The binder covers a surface of an ADF-H domain-containing protein from Chlorarachniophyceae that consists of a helix, the N-terminal segment and nearby loops. Computation supplies both the structures and the verdict on whether a mutation strengthens, weakens or preserves binding; nothing is measured.

Target sequence: MASGIKVDKGAFKTYDEDMKKKHNYKFLLFQLNKKMDKVVIVDQEKGDKKLNPSYDDFIKALCVEGQPRWGVLDYEAKKKDGSILNKLVMFSWCQDTAALRKKMLHGSTNNTVKSKLGIETCFHASSPADIEETVVMEKYGLETKTN

Starting binder sequence: SDEELYRELSRFARFLDSILKRRVSDMKGAGVSPEELAVRKKRIEEILMRMFFAFFPELQRLMRQ

The predicted pose of the binder on its target:
């Protein structure tokens, strides 16, 4: 479902080239711009791999009070056989207490962002507890089996 | 077009937000306590969110035709 709001071309280029292909970022954060007509990258520096950000660092950067955001995390999963899988995982952060217009436009844009970035799984959170690392680990332990 | 879809969705979102603001103003004028106001506001927001997402697919179809 497309909302008519688009991902900024520069933001997509950064995701596709610098994160997806070059692995320069542990995470990237996106939100609607001030006009709420475009999806842009925010706080780009925080996800730089040189900073060695933790999962907690990602959650703190994603879960900003009153501001809906999307996060893409280069998530490392250890499989039961001991091998390591890296997978891009999307998160949609939107509090119940966020302004009504922000909630409506963020929610109607979720699928556009997910489709543009080519990510199958998006975790939704209205509080940080909804996306504790154990929740994410458990889901990918069940869904990310290798052949 | 996507521009027309955005304009109509944004207009609808502003309309629903104006309904919320009017309802909050009315409840304040009626002397509803801050605690009860928060509860009622949340319920109204839930209804308006449902209205928005119920109409969104139909608006999308109409604008693309």
């Amino acid at each position: 479902m497309a909302s008519g709001i688009k991902v900024d071309k520069g933001a997509f280029k950064t995701y596709d080239e610098d994160m997806k292909k070059k692995h320069n970022y542990k995470f990237l954060l996106f939100q609607l711009n001030k006009k709420m007509d475009k999806v842009v990258i925010v706080d780009q520096e925080k996800g730089d791999k040189k900073l060695n950000p933790s999962y907690d660092d990602f959650i703190k950067a994603l879960c900003v009070e009153g501001q809906p955001r999307w996060g893409v995390l280069d998530y490392e999963a250890k499989k039961k056989d001991g091998s390591i899988l890296n997978k891009l995982v999307m998160f949609s952060w939107c509090q119940d207490t966020a302004a009504l217009r922000k909630k409506m436009l963020h929610g109607s844009t979720n699928n556009t962002v997910k489709s543009k970035l080519g990510i199958e799984t998006c975790f939704h959170a209205s509080s940080p507890a909804d996306i504790e690392e154990t929740v994410v680990m458990e889901k990918y332990g069940l869904e990310t089996k290798t052949n | 077009s996507d521009e027309e879809l955005y304009r109509e969705l944004s207009r609808f979102a502003r309309f629903l937000d104006s309904i919320l603001k009017r309802r909050v103003s009315d409840m304040k004028g009626a002397g509803v306590s801050p605690e009860e106001l928060a509860v009622r506001k949340k319920r109204i927001e839930e209804i308006l969110m449902r209205m928005f997402f119920a109409f969104f697919p139909e608006l999308q179809r109409l604008m693309r035709q």

The target helix presents Leu100, Arg101, Lys103, Met104, Gly107 and Ser108, while the N-terminal segment runs from Met1 to Lys6. The binder lies across both with two helices. Each trial is compared with the reference, the best design up to that point, initially the starting binder.

Trial 1 introduces Arg22Ser/Arg23Ala/Phe56Lys. The binder's two arginines make no lasting target contact, whereas Phe56, in its second helix, rests against target Met1, Ala2, Ser3 and Ser108. The predicted consequence is impaired binding, and the reference stands. Lys56 hydrogen-bonds to the Ser108 backbone but leaves the N-terminal residues, and the salt bridge from binder Asp2 to target Lys6 disappears. A looser hold on the N-terminal segment is a plausible cause.

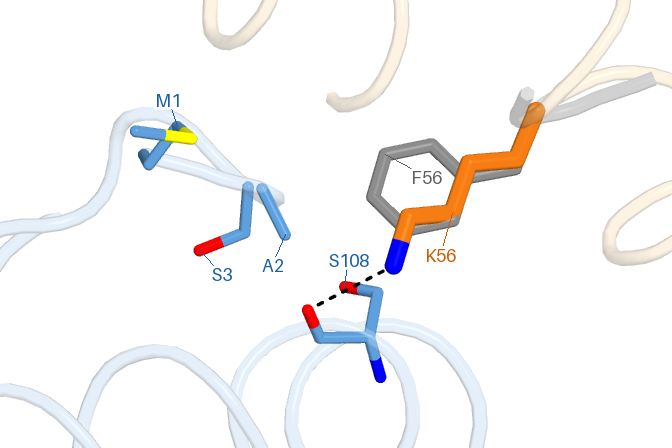
Phe56Lys is shown with target Met1, Ala2, Ser3 and Ser108, with the old side chain gray, the new one orange and target residues blue. Here and below, any dashes link polar atoms that lie close in one sampled model; a bond that most other predictions lack is treated as absent in the text.

Trial 2 combines Ser33Gly/Arg50Glu/Phe56Lys, again replacing the ring that spans the target's N-terminus and Ser108; loop residue Ser33 and second-helix Arg50 have no steady contacts. In the model, this appears to impair binding severely, and it is discarded. Lys56 only grazes Ser108, and binder Leu5 and Leu9 lose target Ser3. The larger penalty than in trial 1 suggests that the accompanying mutations also matter.

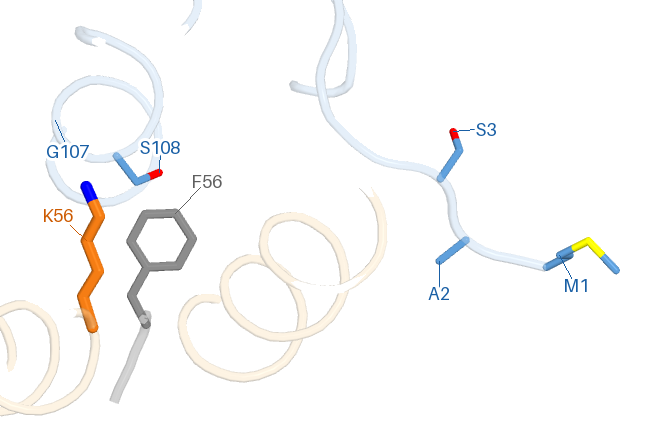
Phe56Lys is shown with target Met1, Ala2, Ser3, Gly107 and Ser108.

Trial 3, Arg14Val/Leu16Ile/Asp17Ser, alters the first helix, where Arg14 and Asp17 adjoin target Arg101 and Leu16 contacts Met104. Assessed against the target, the variant shows a large predicted loss in affinity and is dropped. No reliable binding arrangement emerges, so new contacts cannot be assigned. Valine and isoleucine branch close to the backbone and suit helices less well, and serine removes a negative charge beside Arg101; either effect could contribute.

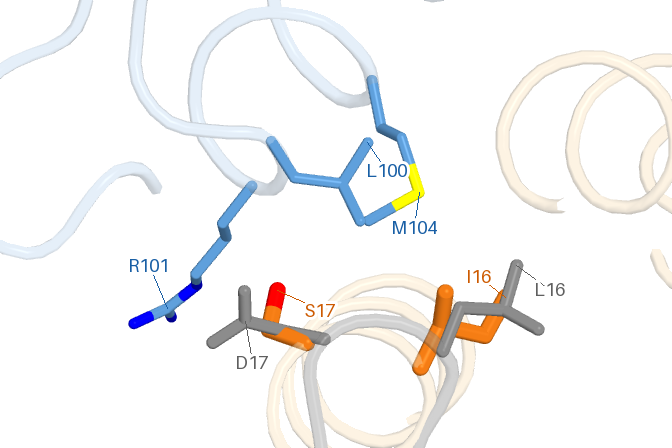
Leu16Ile and Asp17Ser are shown with target Leu100, Arg101 and Met104.

In trial 4, Asp2Asn/Leu16Gln/Met49Ser replaces the salt-bridge partner of target Lys6, a leucine against Met104, and a methionine touching Leu100, Lys103 and Met104. These mutations are predicted to render the binder far less potent and are not kept. Its placement becomes uncertain. Polar side chains probably cover the greasy Leu100 and Met104 poorly, although the lost charge is a competing explanation.

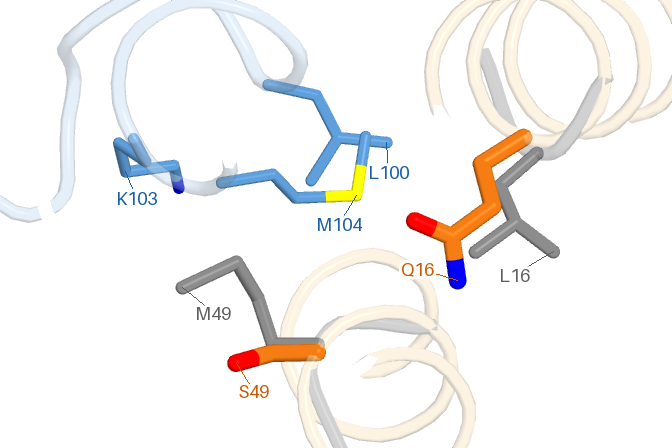
Met49Ser and Leu16Gln, laid onto the reference pose, are shown with target Leu100, Lys103 and Met104.

Trial 5 tests Ser18Ala/Pro34Lys/Phe56Gln. Of the original residues, only Phe56 steadily touches the target, at the N-terminus and Ser108. The calculation suggests better binding, and this variant becomes the reference. Gln56 retains Met1 and Ser108 and hydrogen-bonds to the Ala2 backbone, while binder Leu5 gains Ala2 and Gly4. A neutral amide seems well suited to this exposed backbone, but Ala18 and Lys34 may also help by favoring helical structure.

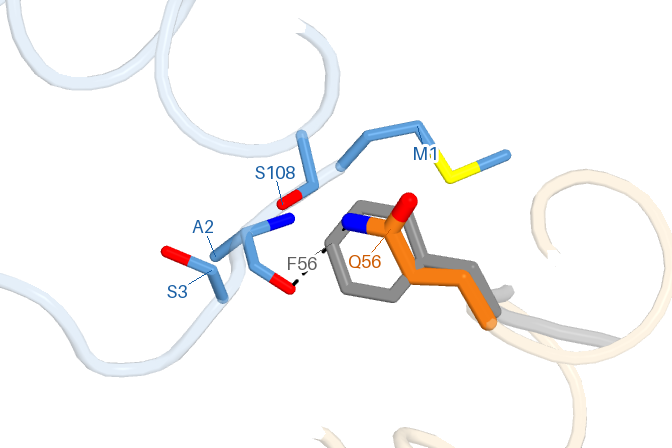
Phe56Gln is shown with target Met1, Ala2, Ser3 and Ser108.

Trial 6 examines Asp17Glu/Leu20Met/Phe52Trp, at binder positions touching, respectively, target Arg101, Leu100, and both Met104 and Ser108. The computed result is a large loss relative to the reference, which is retained. Glu17 stays against Arg101, and Trp52 reaches Leu105 and hydrogen-bonds to Ser108 and the Met104 backbone. However, Met20 only brushes Leu100, binder Glu45 loses that residue, and binder Phe53 loses Met104. The larger ring may gain its contacts at the expense of the surrounding fit.

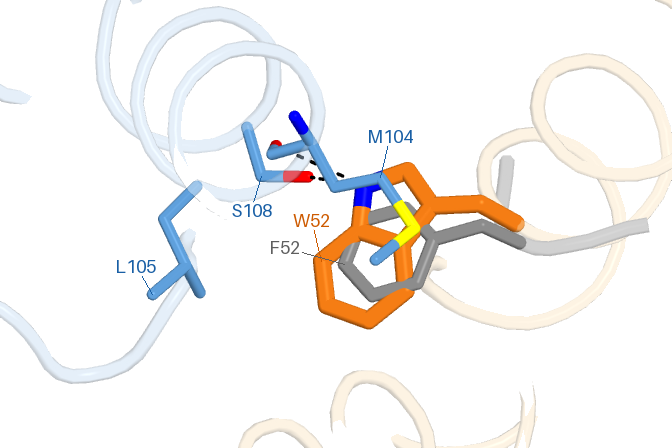
Phe52Trp is shown with target Met104, Leu105 and Ser108.

Trial 7 makes Arg22Ala/Lys42Asn/Pro57Ala. Pro57 lies against target Met1, and the other two binder residues lack stable contacts. Substantial impairment is predicted to follow, so the reference is unchanged. The model cannot place this binder with confidence, and the single small contact at stake does not readily explain why.

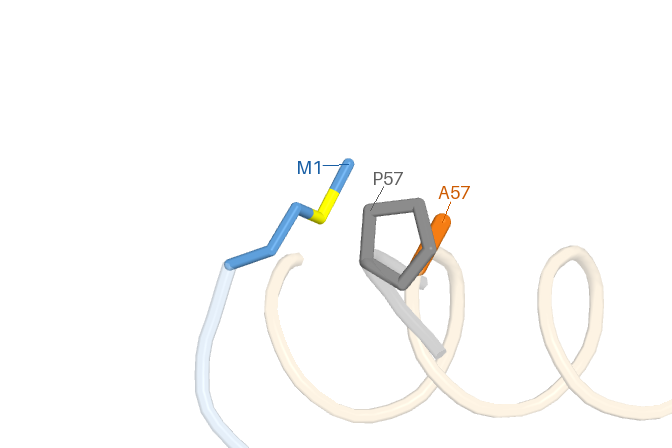
Pro57Ala, laid onto the reference pose, is shown with target Met1.

Trial 8, Leu16Ala/Phe52Tyr/Pro57Arg, changes two binder residues that cover target Met104, one of which also meets Ser108, and the proline beside Met1. The combination appears to weaken predicted binding greatly and is set aside. The binder adopts a different pose, in which Ala16 and Arg57 have no steady partners and Tyr52 merely skims Lys103. Shrinking one side chain over Met104 and adding a hydroxyl to another probably unsettles this hydrophobic contact.

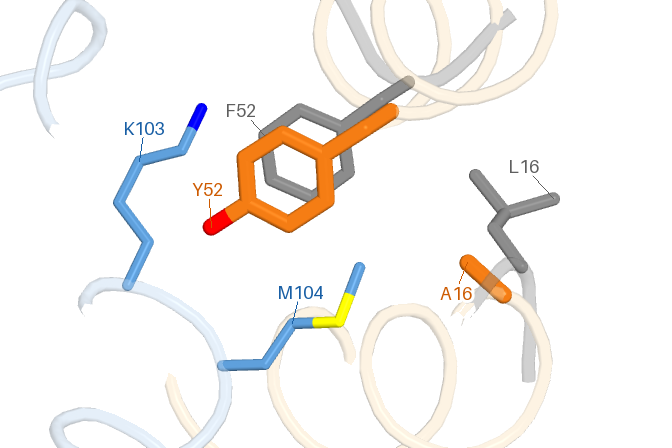
Phe52Tyr and Leu16Ala are shown with target Lys103 and Met104, with the old binder laid onto the new pose.

Trial 9 introduces Ser10Ala/Arg14Thr/Leu16Glu in the first helix. Ser10 lightly touches target Arg101, Arg14 lies against it, and Leu16 meets Met104. This variant shows a large computed drop in affinity and is not carried forward. No dependable pose is found. Any relief of repulsion between the arginines is probably outweighed by placing a carboxylate against the nonpolar Met104.

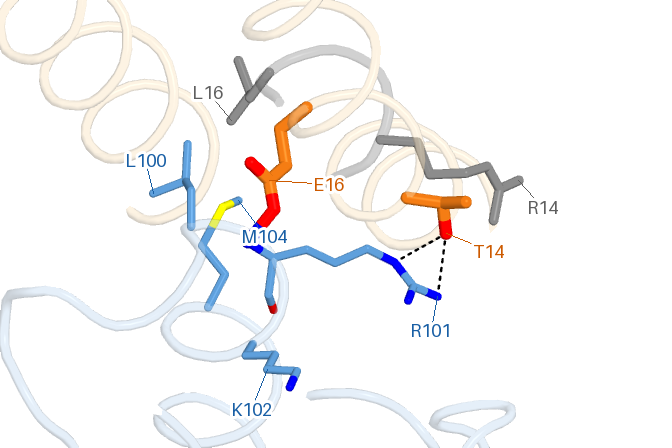
Leu16Glu and Arg14Thr are shown with target Leu100, Arg101, Lys102 and Met104.

In trial 10, Ala13Arg/Leu16Ala/Leu20Ala replaces a small residue just touching target Arg101 and Met104, together with the leucines against Met104 and Leu100. The mutations are expected to make the binder much less potent, and the reference stays. The binding mode is again unresolved. The alanines remove hydrophobic surface, and Arg13 would bring bulk and like charge close to Arg101.

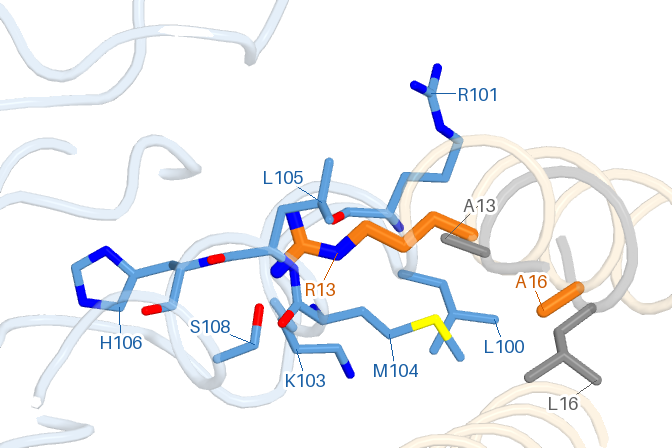
Ala13Arg and Leu16Ala, laid onto the reference pose, are shown with target Leu100, Arg101, Lys103, Met104, Leu105, His106 and Ser108.

Trial 11 tests Leu9Gln/Leu20Ile/Phe52Val. Binder Leu9 contacts target Ser3, Leu20 contacts Leu100, and Phe52 covers Met104 and Ser108. Modelling suggests far poorer binding, and none of the mutations is kept. The complex has no well-defined arrangement. Valine is probably too short to replace the ring, and the leucine substitutions may further disturb the nonpolar face.

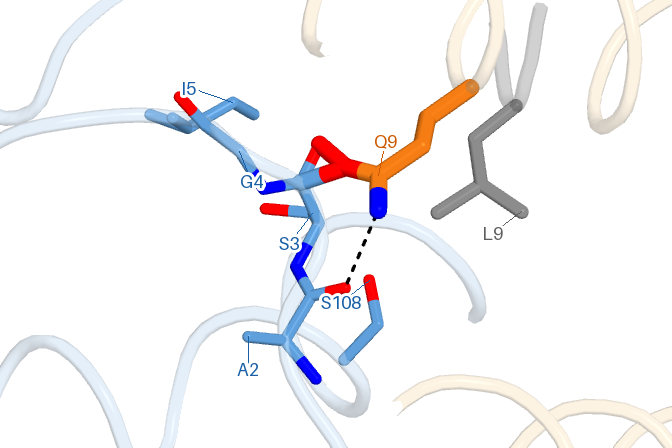
Leu9Gln is shown with target Ala2, Ser3, Gly4, Ile5 and Ser108.

Trial 12 examines Tyr6His/Glu8Arg/Pro57Arg. Binder Tyr6 lies against target Gly4, Ile5, Met36 and Asp37 and hydrogen-bonds to the backbone of Lys35 and Met36; Glu8 has no steady partner, and Pro57 touches Met1. The predicted result is a gain, making this the new reference. His6 keeps Gly4, Ile5 and Asp37 without those hydrogen bonds, Arg57 keeps Met1, Arg8 makes no lasting contact, and binder Phe53 loses Met104. The contacts do not explain the improvement. Pro57Arg also occurs in trial 8, so it does not guarantee a gain.

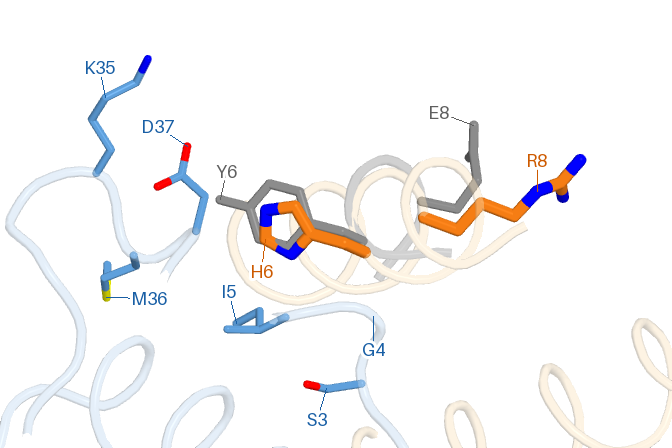
Tyr6His and Glu8Arg are shown with target Ser3, Gly4, Ile5, Lys35, Met36 and Asp37.

Trial 13 applies Leu9Phe/Leu16Phe/Arg57Tyr to binder residues touching target Ser3, Met104 and Met1, respectively. Marked impairment is the predicted consequence, leaving the reference in place. Both phenylalanines keep their partners, but Tyr57 leaves Met1, binder Leu5 loses Ala2, and binder Phe52 loses Ser108. The rings may crowd their neighbors, suggesting that shape matters as well as hydrophobicity.

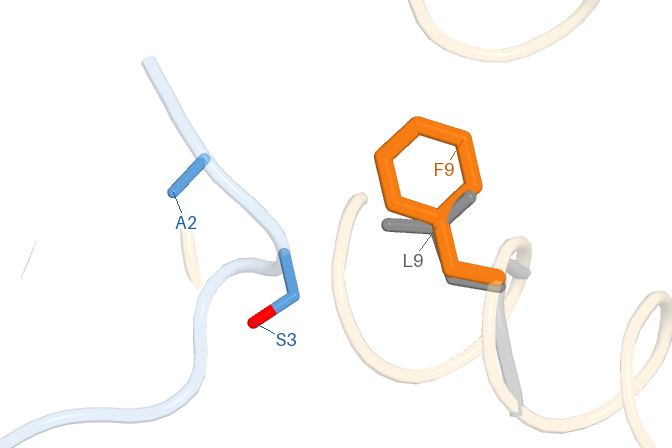
Leu9Phe is shown with target Ala2 and Ser3.

Trial 14 combines Leu5Gly/Asp17Ser/Gln60Tyr. Binder Leu5 lies along target Ala2, Ser3 and Gly4, Asp17 adjoins Arg101, and Gln60 touches Met1 and Ala2, hydrogen-bonding to the latter's backbone. The set appears to reduce modelled binding sharply and is discarded. All three new residues make only glancing contacts. Binder Ala13 gains Leu105, but Asp2 loses target Gly4, Arg14 loses Arg101, and Gln56 loses Met1. Weaker support on both sides of the N-terminal segment likely contributes.

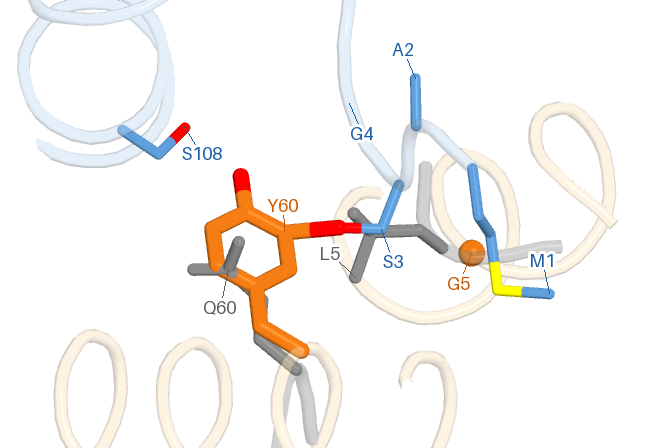
Gln60Tyr and Leu5Gly are shown with target Met1, Ala2, Ser3, Gly4 and Ser108.

Trial 15 makes Arg22Ala/Leu48Phe/Met49Leu. Arg22 has no steady contact, Leu48 touches target Leu100, and Met49 touches Leu100, Lys103 and Met104. Predicted affinity is about the same, and the reference is retained. Phe48 and Leu49 preserve these contacts, and binder Phe53 regains Met104. This part of the second helix seems to tolerate exchanges among sizeable nonpolar side chains.

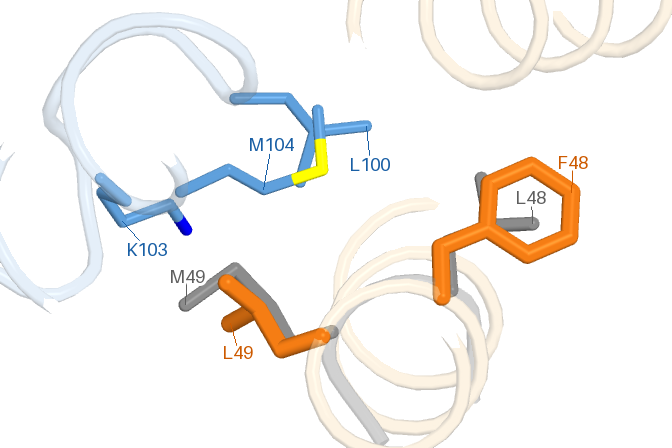
Met49Leu and Leu48Phe are shown with target Leu100, Lys103 and Met104.

Trial 16 tests Arg14Asp/Gln56Tyr/Arg57Val. Binder Arg14 sits near the like charge of target Arg101, Gln56 touches Met1 and Ser108 and hydrogen-bonds to the backbone of Ala2 and Ser108, and Arg57 meets Met1. The mutations are predicted to make the binder less potent and are not adopted. Asp14 forms a salt bridge with Arg101, and binder Ser10 adds a hydrogen bond to it. However, Tyr56 keeps only its packing against Ser108, Val57 leaves Met1, and binder Leu5 loses Ala2. The N-terminal losses apparently outweigh the better charge pairing.

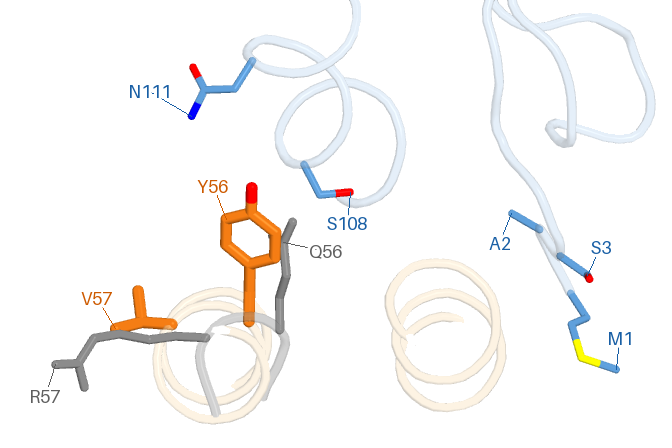
Gln56Tyr and Arg57Val are shown with target Met1, Ala2, Ser3, Ser108 and Asn111.

The best design overall is that of trial 12, carrying Tyr6His/Glu8Arg/Ser18Ala/Pro34Lys/Phe56Gln/Pro57Arg. It is predicted to bind far better than the starting binder, with a confidently modelled interface.

Final binder sequence: SDEELHRRLSRFARFLDAILKRRVSDMKGAGVSKEELAVRKKRIEEILMRMFFAFQRELQRLMRQ

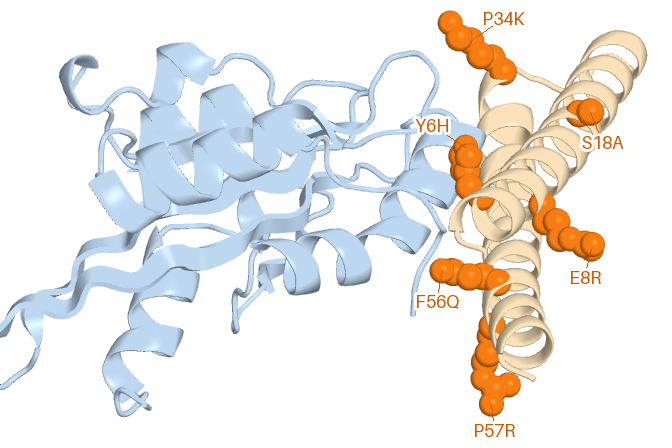
The final complex is shown with the target pale blue, the binder pale orange and side chains that differ from the start as orange spheres.

Because mutations are always tested in groups, preferences at single positions remain inferences. On the target helix, the predictions favor a closely fitted nonpolar cover for Leu100 and Met104, built from binder Leu16, Leu20 and Phe52 with a small Ala13 alongside. Every variant altering one of these fares far worse, whereas position 48 accepts leucine or phenylalanine and position 49 methionine or leucine. Binder Phe53 covers target Gly107 and Ser108. Acidic side chains at binder positions 2, 17 and 45 complement target Lys6, Arg101 and Lys103, although an added salt bridge from position 14 does not offset losses elsewhere.

At the target's N-terminal segment, the predictions favor Leu5 and Leu9 along the chain, histidine or tyrosine at position 6 near Ile5 and Asp37, and glutamines at 56 and 60 that hydrogen-bond to exposed backbone, with Arg57 against Met1. They disfavor lysine or tyrosine at 56, polar, truncated or enlarged replacements for the first-helix leucines, and new contacts gained at the cost of the hold on the N-terminus.